# Replacements in a minibinder against a fimbrial protein

Target, a fimbrial protein: MKFNSTLLALSVAALFATGTANAAITGTPSAKLTVQSTITAGTCTAKVTNSAGADATEVNFGDVYKADLENKSRVEPLKISFTGCAGVKKAMVSAASGTGGSCSGNNLDGDAYAAGQNTAFELWSGAVDSGLQLNCKTPPAAQAVTITSGVGEFPMNSRIVIAKDKTIADVGTGSVTAPVTFTVTYQ

Starting binder: QLPQRLYLFFFPYLYPDDARGEGASPEARRRRAAEEAAMRARMAEQMRRYEEEDEEERRRQRQQQ

Backbone model:
């Protein structure tokens, strides 16, 4: 008893031919066209992972001795892992000192993230000394991560160093920490 | 597009070179463990605050859409 589909077809055709030539919006079977005009930004699941590949909110350097600082020999890898990406071709990553943190140096203007006791952490995209340092005070532009088949990664290394404007004699002891916040946007 | 934030702490325990013998004694190990536990408690509290702030920001942005 409900075979009135033919009456709707005439109304849709008239609107399509006369009134909507300049409009990109349509409610017909071309609803896919409307979806393109309202594309929702894609997203990923993003997590920091440690050298063992586990989710981590910390990179634990363990015991650090003055010789490690003098030789700049204590490095830990980390990465941002992007998984389950939908509608994402790139992730853009930047780093900044986290809440309560600062850049190292007497004027808080160093490239490393201050950790206390006159130590600091360098953060590198790629290898220390040959990659791109993610400078605390003057950071580089946000770094692009290519997403392929819904996954991507942003590998990094962190090196503990003597704070800017300090010497090994200034370095203290005990437990310290440096906060870092990554900002991620998706394209 | 809303930025996503990821929070991280770098976390060492600092010894001078002459402290290697101190690090082996039971008292030194207990002292280190207490300092590390206190630092981890501070980091955990900061992580809770980050999560609360992020949830509040998401709630506000949903209300403005």
């Amino acid at each position: 008893m409900k075979f009135n589909s033919t009456l709707l077809a005439l109304s849709v055709a008239a609107l399509f031919a006369t009134g909507t030539a300049n409009a990109a919006i349509t409610g017909t079977p071309s609803a896919k066209l409307t979806v393109q005009s309202t594309i929702t930004a894609g997203t990923c699941t993003a997590k920091v992972t440690n050298s063992a590949g586990a989710d981590a909110t910390e990179v634990n350097f363990g015991d650090v001795y003055k010789a490690d600082l003098e030789n700049k020999s204590r490095v830990e890898p980390l990465k941002i892992s992007f998984t389950g990406c939908a509608g994402v071709k790139k992730a853009m990553v930047s780093a900044a000192s986290g809440t309560g943190g600062s850049c190292s140096g007497n004027n808080l203007d160093g490239d490393a993230y201050a950790a206390g006791q006159n130590t600091a952490f360098e953060l590198w995209s790629g290898a220390v000394d040959s990659g791109l340092q993610l400078n605390c005070k003057t950071p580089p532009a946000a770094q692009a991560v290519t997403i392929t088949s819904g996954v991507g990664e942003f590998p990094m290394n962190s090196r503990i160093v003597i704070a800017k404007d300090k010497t090994i004699a200034d370095v203290g002891t005990g437990s310290v920490t440096a906060p870092v916040t990554f900002t991620v946007t998706y394209q | 597009q809303l930025p996503q934030r990821l929070y991280l702490f770098f976390f060492p325990y600092l010894y001078p070179d002459d402290a290697r013998g101190e690090g082996a004694s039971p008292e030194a190990r207990r002292r280190r463990a207490a300092e590390e536990a206190a630092m981890r408690a501070r980091m955990a509290e900061q992580m809770r605050r980050y999560e609360e702030e992020d949830e509040e920001e998401r709630r506000r942005q949903r209300q403005q859409q």

All structures and binding changes below were predicted by computer, and none was measured experimentally.

## Round 1: L8A

Leu8, in the binder's first strand, lay against the target's Val48, Thr57, Glu58, Val59 and Phe182. Replacing it with alanine left predicted binding about level, so the starting design remained the running best. Ala8 lost that packing but kept the backbone hydrogen bond to Val180. New contacts from binder Phe10 to target Phe61 and Leu78 may have compensated.

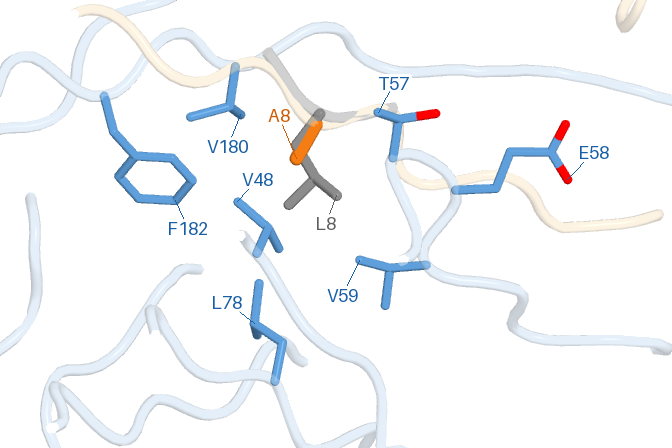
L8A beside target Val48, Val59 and Phe182, with the old side chain gray, the new one orange and target residues blue. Only one of the repeated predictions is pictured each time, with dashes for its possible hydrogen bonds; the text follows the consensus of the predictions, so the two can differ.

## Round 2: Y15W

In the binder's second strand, Tyr15 rested on target Asp63 and Tyr65 and paired its backbone with Val64. Tryptophan was predicted to improve binding, and this variant became the running best. Trp15 kept those contacts and added a hydrogen bond to Asp63, a plausible source of the gain. Binder Glu35 also formed a hydrogen bond to the backbone of target Ser175.

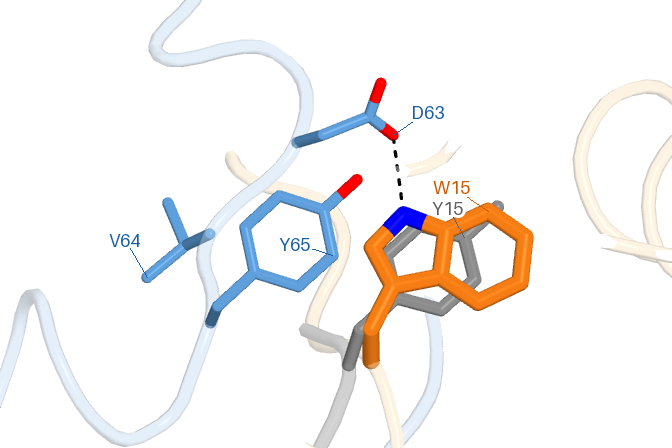
Y15W with target Asp63, Val64 and Tyr65.

## Round 3: F9E

The binder's Phe9, in the first strand, made backbone hydrogen bonds to target Thr57 and Val59 and touched Pro179. The glutamate variant came out behind in the prediction. Glu9 still met Pro179 and hydrogen-bonded to Thr177, but the backbone bonds were gone, suggesting that weaker strand pairing outweighed the new polar contact.

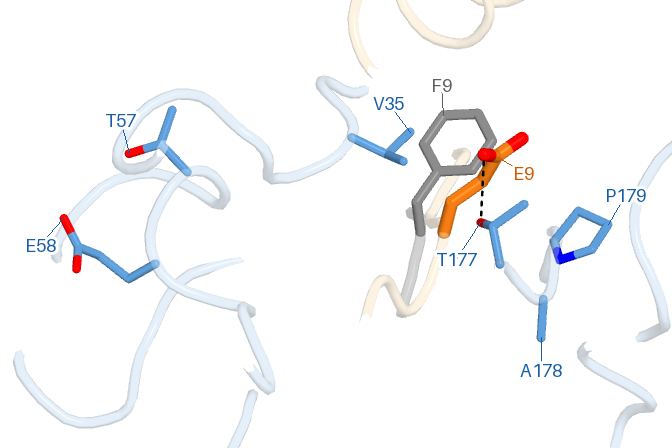
F9E with target Thr57, Thr177 and Pro179.

## Round 4: L14N

Leu14, in the binder's second strand, nestled among target Val64, Gln117, Thr119, Gly172, Thr173 and Val176. Asparagine gave a predicted loss. Asn14 retained only the Thr173 contact and the backbone bond to Gly174, probably because a short, polar side chain filled this partly hydrophobic pocket poorly.

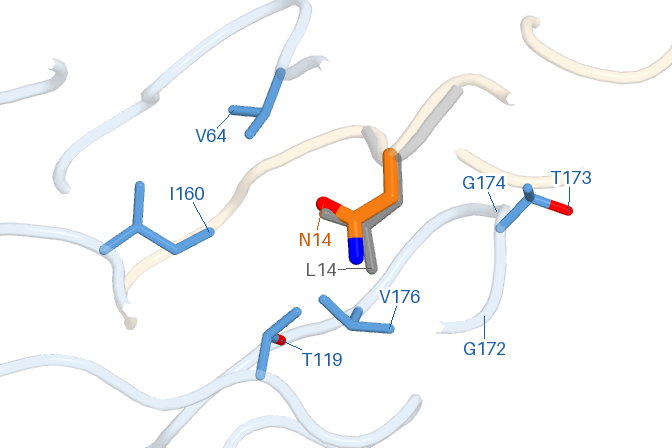
L14N with target Val64, Thr119, Thr173 and Val176.

## Round 5: E35R

From the binder's helix, Glu35 hydrogen-bonded to the backbone of target Ser175. The arginine variant was a poorer predicted binder. Arg35 only grazed Gly174 and Ser175, and the likely cost was the hydrogen bond, which an arginine side chain cannot accept as a carboxylate does.

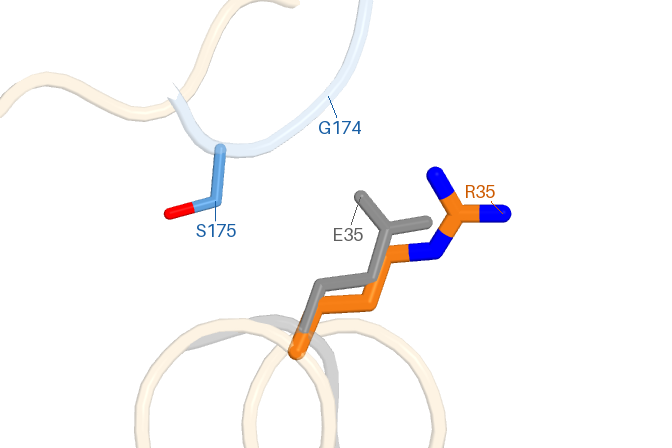
E35R with target Gly174 and Ser175.

## Round 6: L14F

Binder Leu14, seated between target Val64, Thr119 and Val176, was next replaced with phenylalanine. This was predicted to impair binding. Phe14 newly reached Leu69, Ile160 and Val171 while leaving Gln117 and Gly172. The added hydrophobic contacts did not explain the loss, though the rigid ring may have fitted awkwardly.

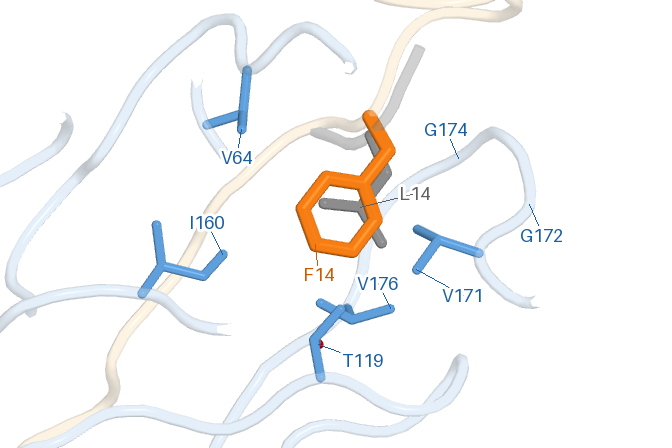
L14F with target Val64, Ile160, Val171 and Val176.

## Round 7: L6N

The binder's first-strand Leu6 sat against target Ala46, Val48, Ile80 and Phe182, and paired its backbone with Phe182. Asparagine brought a large predicted loss. No reliable bound arrangement emerged, so its contacts could not be read. A polar amide was presumably ill suited to such nonpolar surroundings.

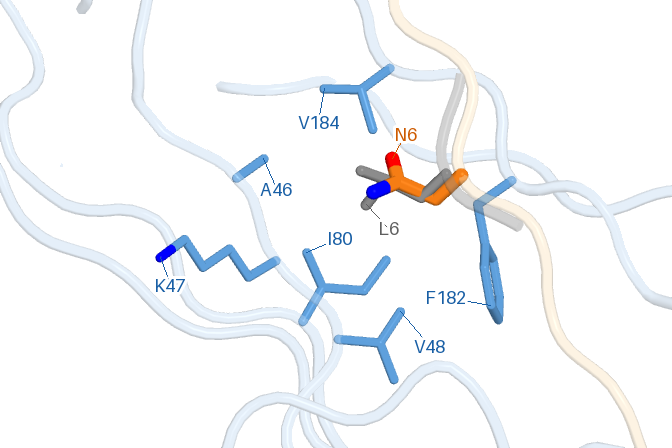
L6N, overlaid on the running best's pose, with target Ala46, Val48, Ile80 and Phe182.

## Round 8: F11L

Phe11, also in the binder's first strand, touched target Asn60 and made backbone bonds to Val59 and Phe61. Leucine made little difference to predicted binding and was not kept. Leu11 lost the Asn60 contact but preserved the backbone bonds, which appeared to matter more than the ring.

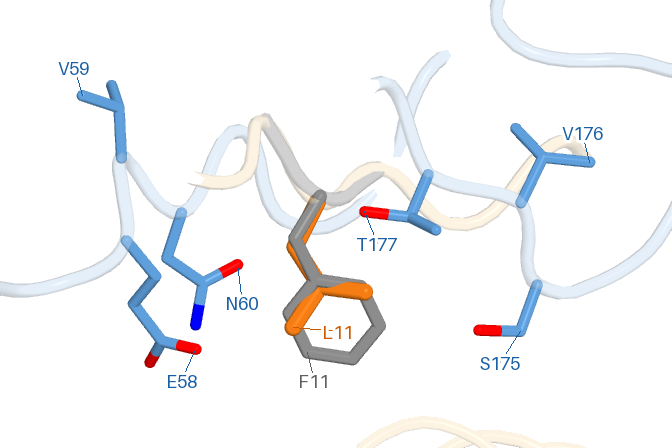
F11L with target Val59 and Asn60.

## Round 9: F10R

The ring of binder Phe10, in the first strand, lay among target Val59, Phe121, Ser158, Ala178 and Val180. The arginine variant came out far behind in the prediction. Arg10 met Phe61 and Phe121 and hydrogen-bonded to Ser158, but lost the Val59, Ala178 and Val180 packing and the backbone pairing with Ala178. Placing a charge in this largely hydrophobic site was probably costly.

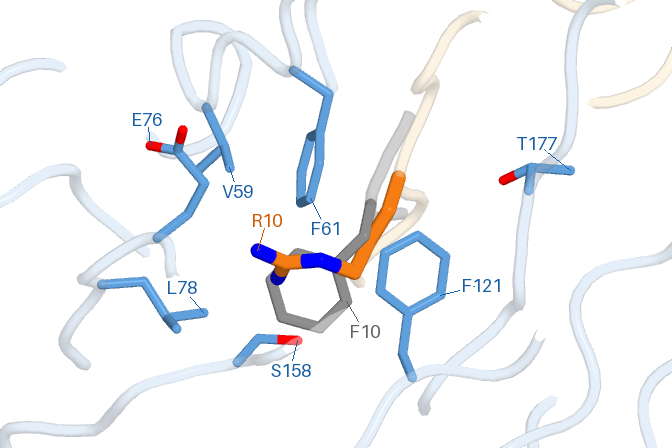
F10R, with the old binder overlaid on the new pose, beside target Val59, Phe61, Phe121 and Ser158.

## Round 10: P16D

Pro16, in the loop after the binder's second strand, touched target Thr173. Aspartate produced a predicted gain and was carried forward with Trp15 as the running best. Asp16 formed a salt bridge with target Lys66, and binder Trp15 and Asp17 hydrogen-bonded to that lysine's backbone. Those neighbouring bonds had also appeared with F9E, so the salt bridge was the likelier reason.

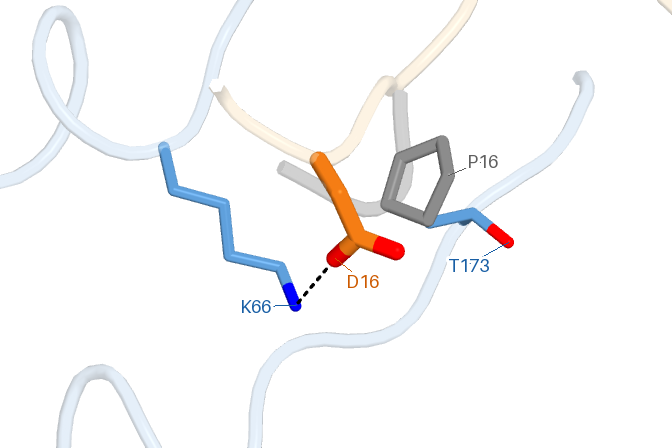
P16D with target Lys66 and Thr173.

## Round 11: Q4E

Early in the binder's first strand, Gln4 paired its backbone with target Val184 and hydrogen-bonded to Tyr186. With glutamate, predicted binding was essentially unchanged, and the running best stood. Glu4 preserved both interactions, consistent with its similar shape and ability to accept hydrogen bonds.

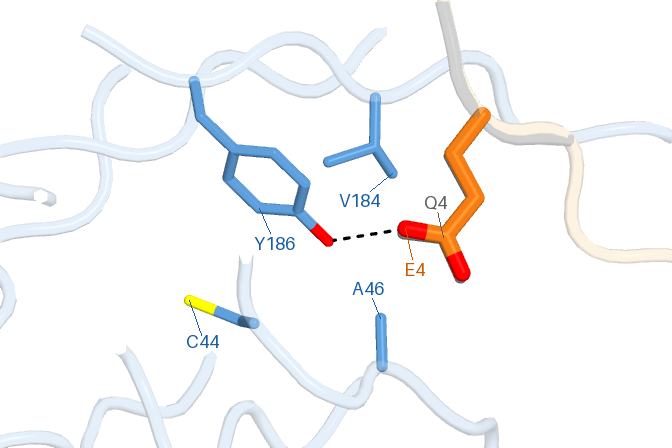
Q4E with target Val184 and Tyr186.

## Round 12: P12A

Pro12, linking the binder's strands, contacted target Phe121, Ile160 and Val176. The alanine variant finished about even in the prediction and was set aside. Ala12 kept only the backbone bond to Val176, suggesting that the proline's packing was dispensable.

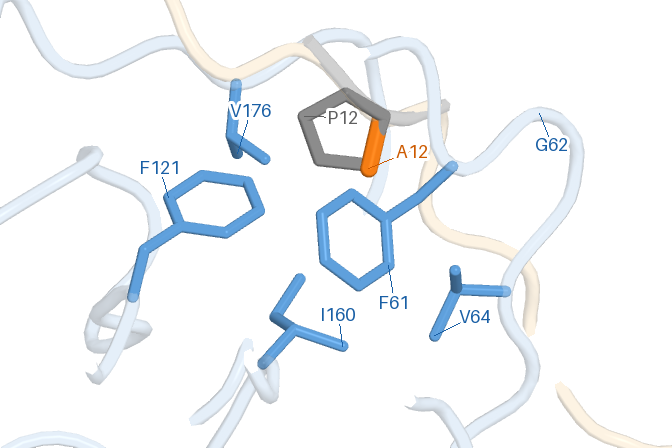
P12A with target Phe121, Ile160 and Val176.

## Round 13: L14F

Phenylalanine was tried at binder position 14 again, now alongside Asp16, where leucine touched target Val64, Gln117, Thr119, Thr173 and Val176. The result was again a poorer predicted binder. Phe14 traded Gln117 for Leu69 and Ile160, and the repeat supported the idea that the ring's shape suited this pocket poorly.

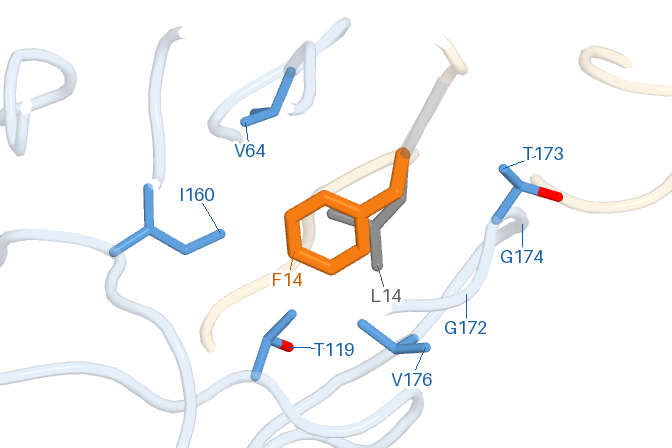
L14F with target Val64, Thr119, Ile160 and Val176.

## Round 14: L14I

Isoleucine then replaced binder Leu14 in the same target pocket around Val64, Thr119 and Val176. The prediction showed no clear gain or loss, so leucine stayed. Ile14 kept all of leucine's contacts except Gln117. Taken with asparagine and phenylalanine, this pointed to a preference for a medium-sized aliphatic side chain.

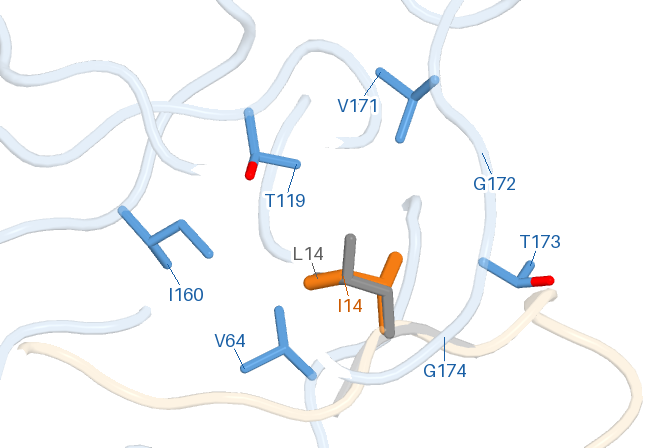
L14I with target Val64, Thr119 and Thr173.

## Round 15: P12F

Binder Pro12, resting on target Phe121, Ile160 and Val176, was replaced with phenylalanine. Predicted binding held roughly steady, and proline was retained. Phe12 additionally reached Phe61, Val64 and Thr119, while binder Leu14 shifted from target Gln117, Thr119 and Val176 toward Tyr65, Leu69 and Val171. The ring may simply have taken over space its neighbour had filled.

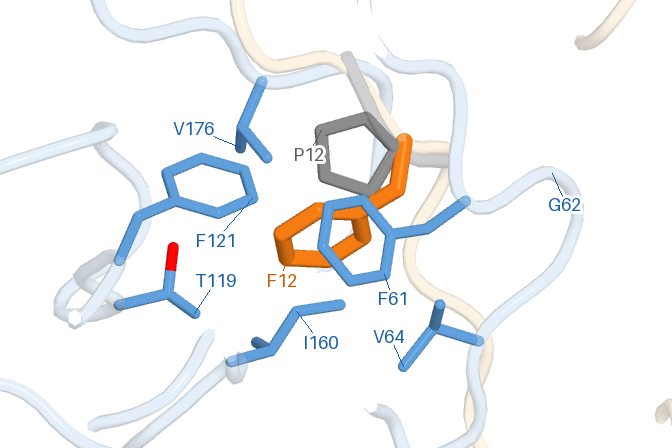
P12F with target Phe61, Val64, Phe121 and Ile160.

## Round 16: Y13P

Tyr13, in the binder's second strand, made backbone bonds to target Gly62 and Val64 and lay against Gly174 and Ser175. Proline was predicted to impair binding severely. Pro13 touched Gly62 and Asp63 and stayed paired with Val64, but lost the Gly62 bond, as expected without a backbone NH. The tyrosine's packing also vanished, as did the links from binder Arg32 to target Asp63 and binder Glu35 to target Ser175, suggesting wider disruption.

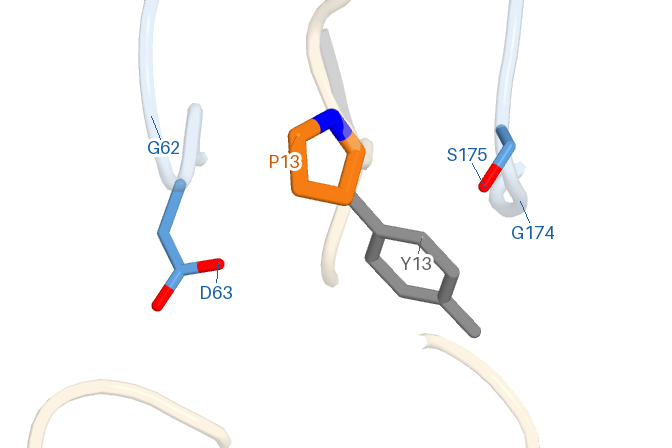
Y13P with target Gly62, Asp63, Gly174 and Ser175.

## Round 17: R5K

Arg5, in the binder's first strand, leaned on target Thr181. Lysine was neutral in the prediction and was not adopted. Lys5 made the same contact, so either long, basic side chain seemed adequate.

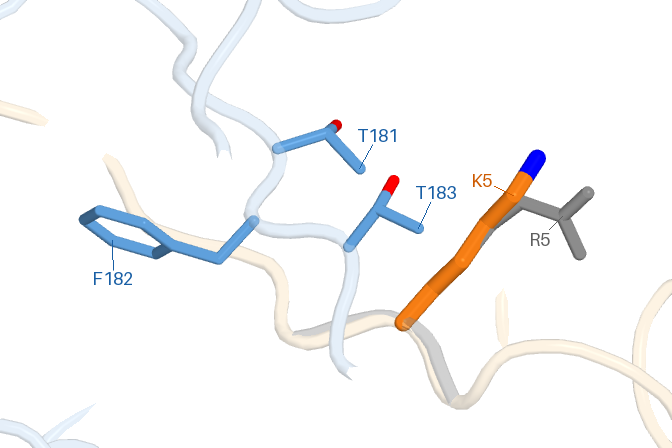
R5K with target Thr181, Phe182 and Thr183.

## The final design and what the target favors

The best design overall carried Y15W+P16D and was a better predicted binder than the start, with a confidently modelled interface.

Final binder: QLPQRLYLFFFPYLWDDDARGEGASPEARRRRAAEEAAMRARMAEQMRRYEEEDEEERRRQRQQQ

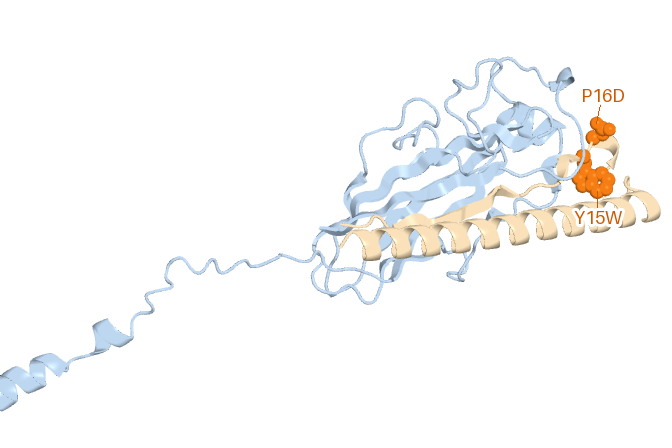
The final complex, with the target pale blue, the binder pale orange and the Y15W+P16D side chains as orange spheres.

The predictions favored a binder whose strands paired with the target's backbone along Thr57 to Lys66 and Gly174 to Val184. On that framework, binder Leu6 and Phe10 appeared to be hydrophobic anchors, the first against target Val48, Ile80 and Phe182 and the second against Val59, Phe121 and Val180. Binder position 14 did best with leucine or isoleucine, and Phe9 and Tyr13 were worth preserving along with their backbone bonds.

The predicted gains came from tryptophan at binder position 15, beside target Asp63, and aspartate at 16, facing target Lys66. Glutamate was preferred to arginine at binder position 35, near target Ser175. Binder positions 4, 5, 8, 11 and 12 tolerated the replacements tried, so extensive contact did not always mark an essential side chain.

The predictions argued against polar or charged residues at binder positions 6, 10 and 14, phenylalanine at 14, glutamate at 9, and proline at 13, where strand pairing relied on a backbone NH.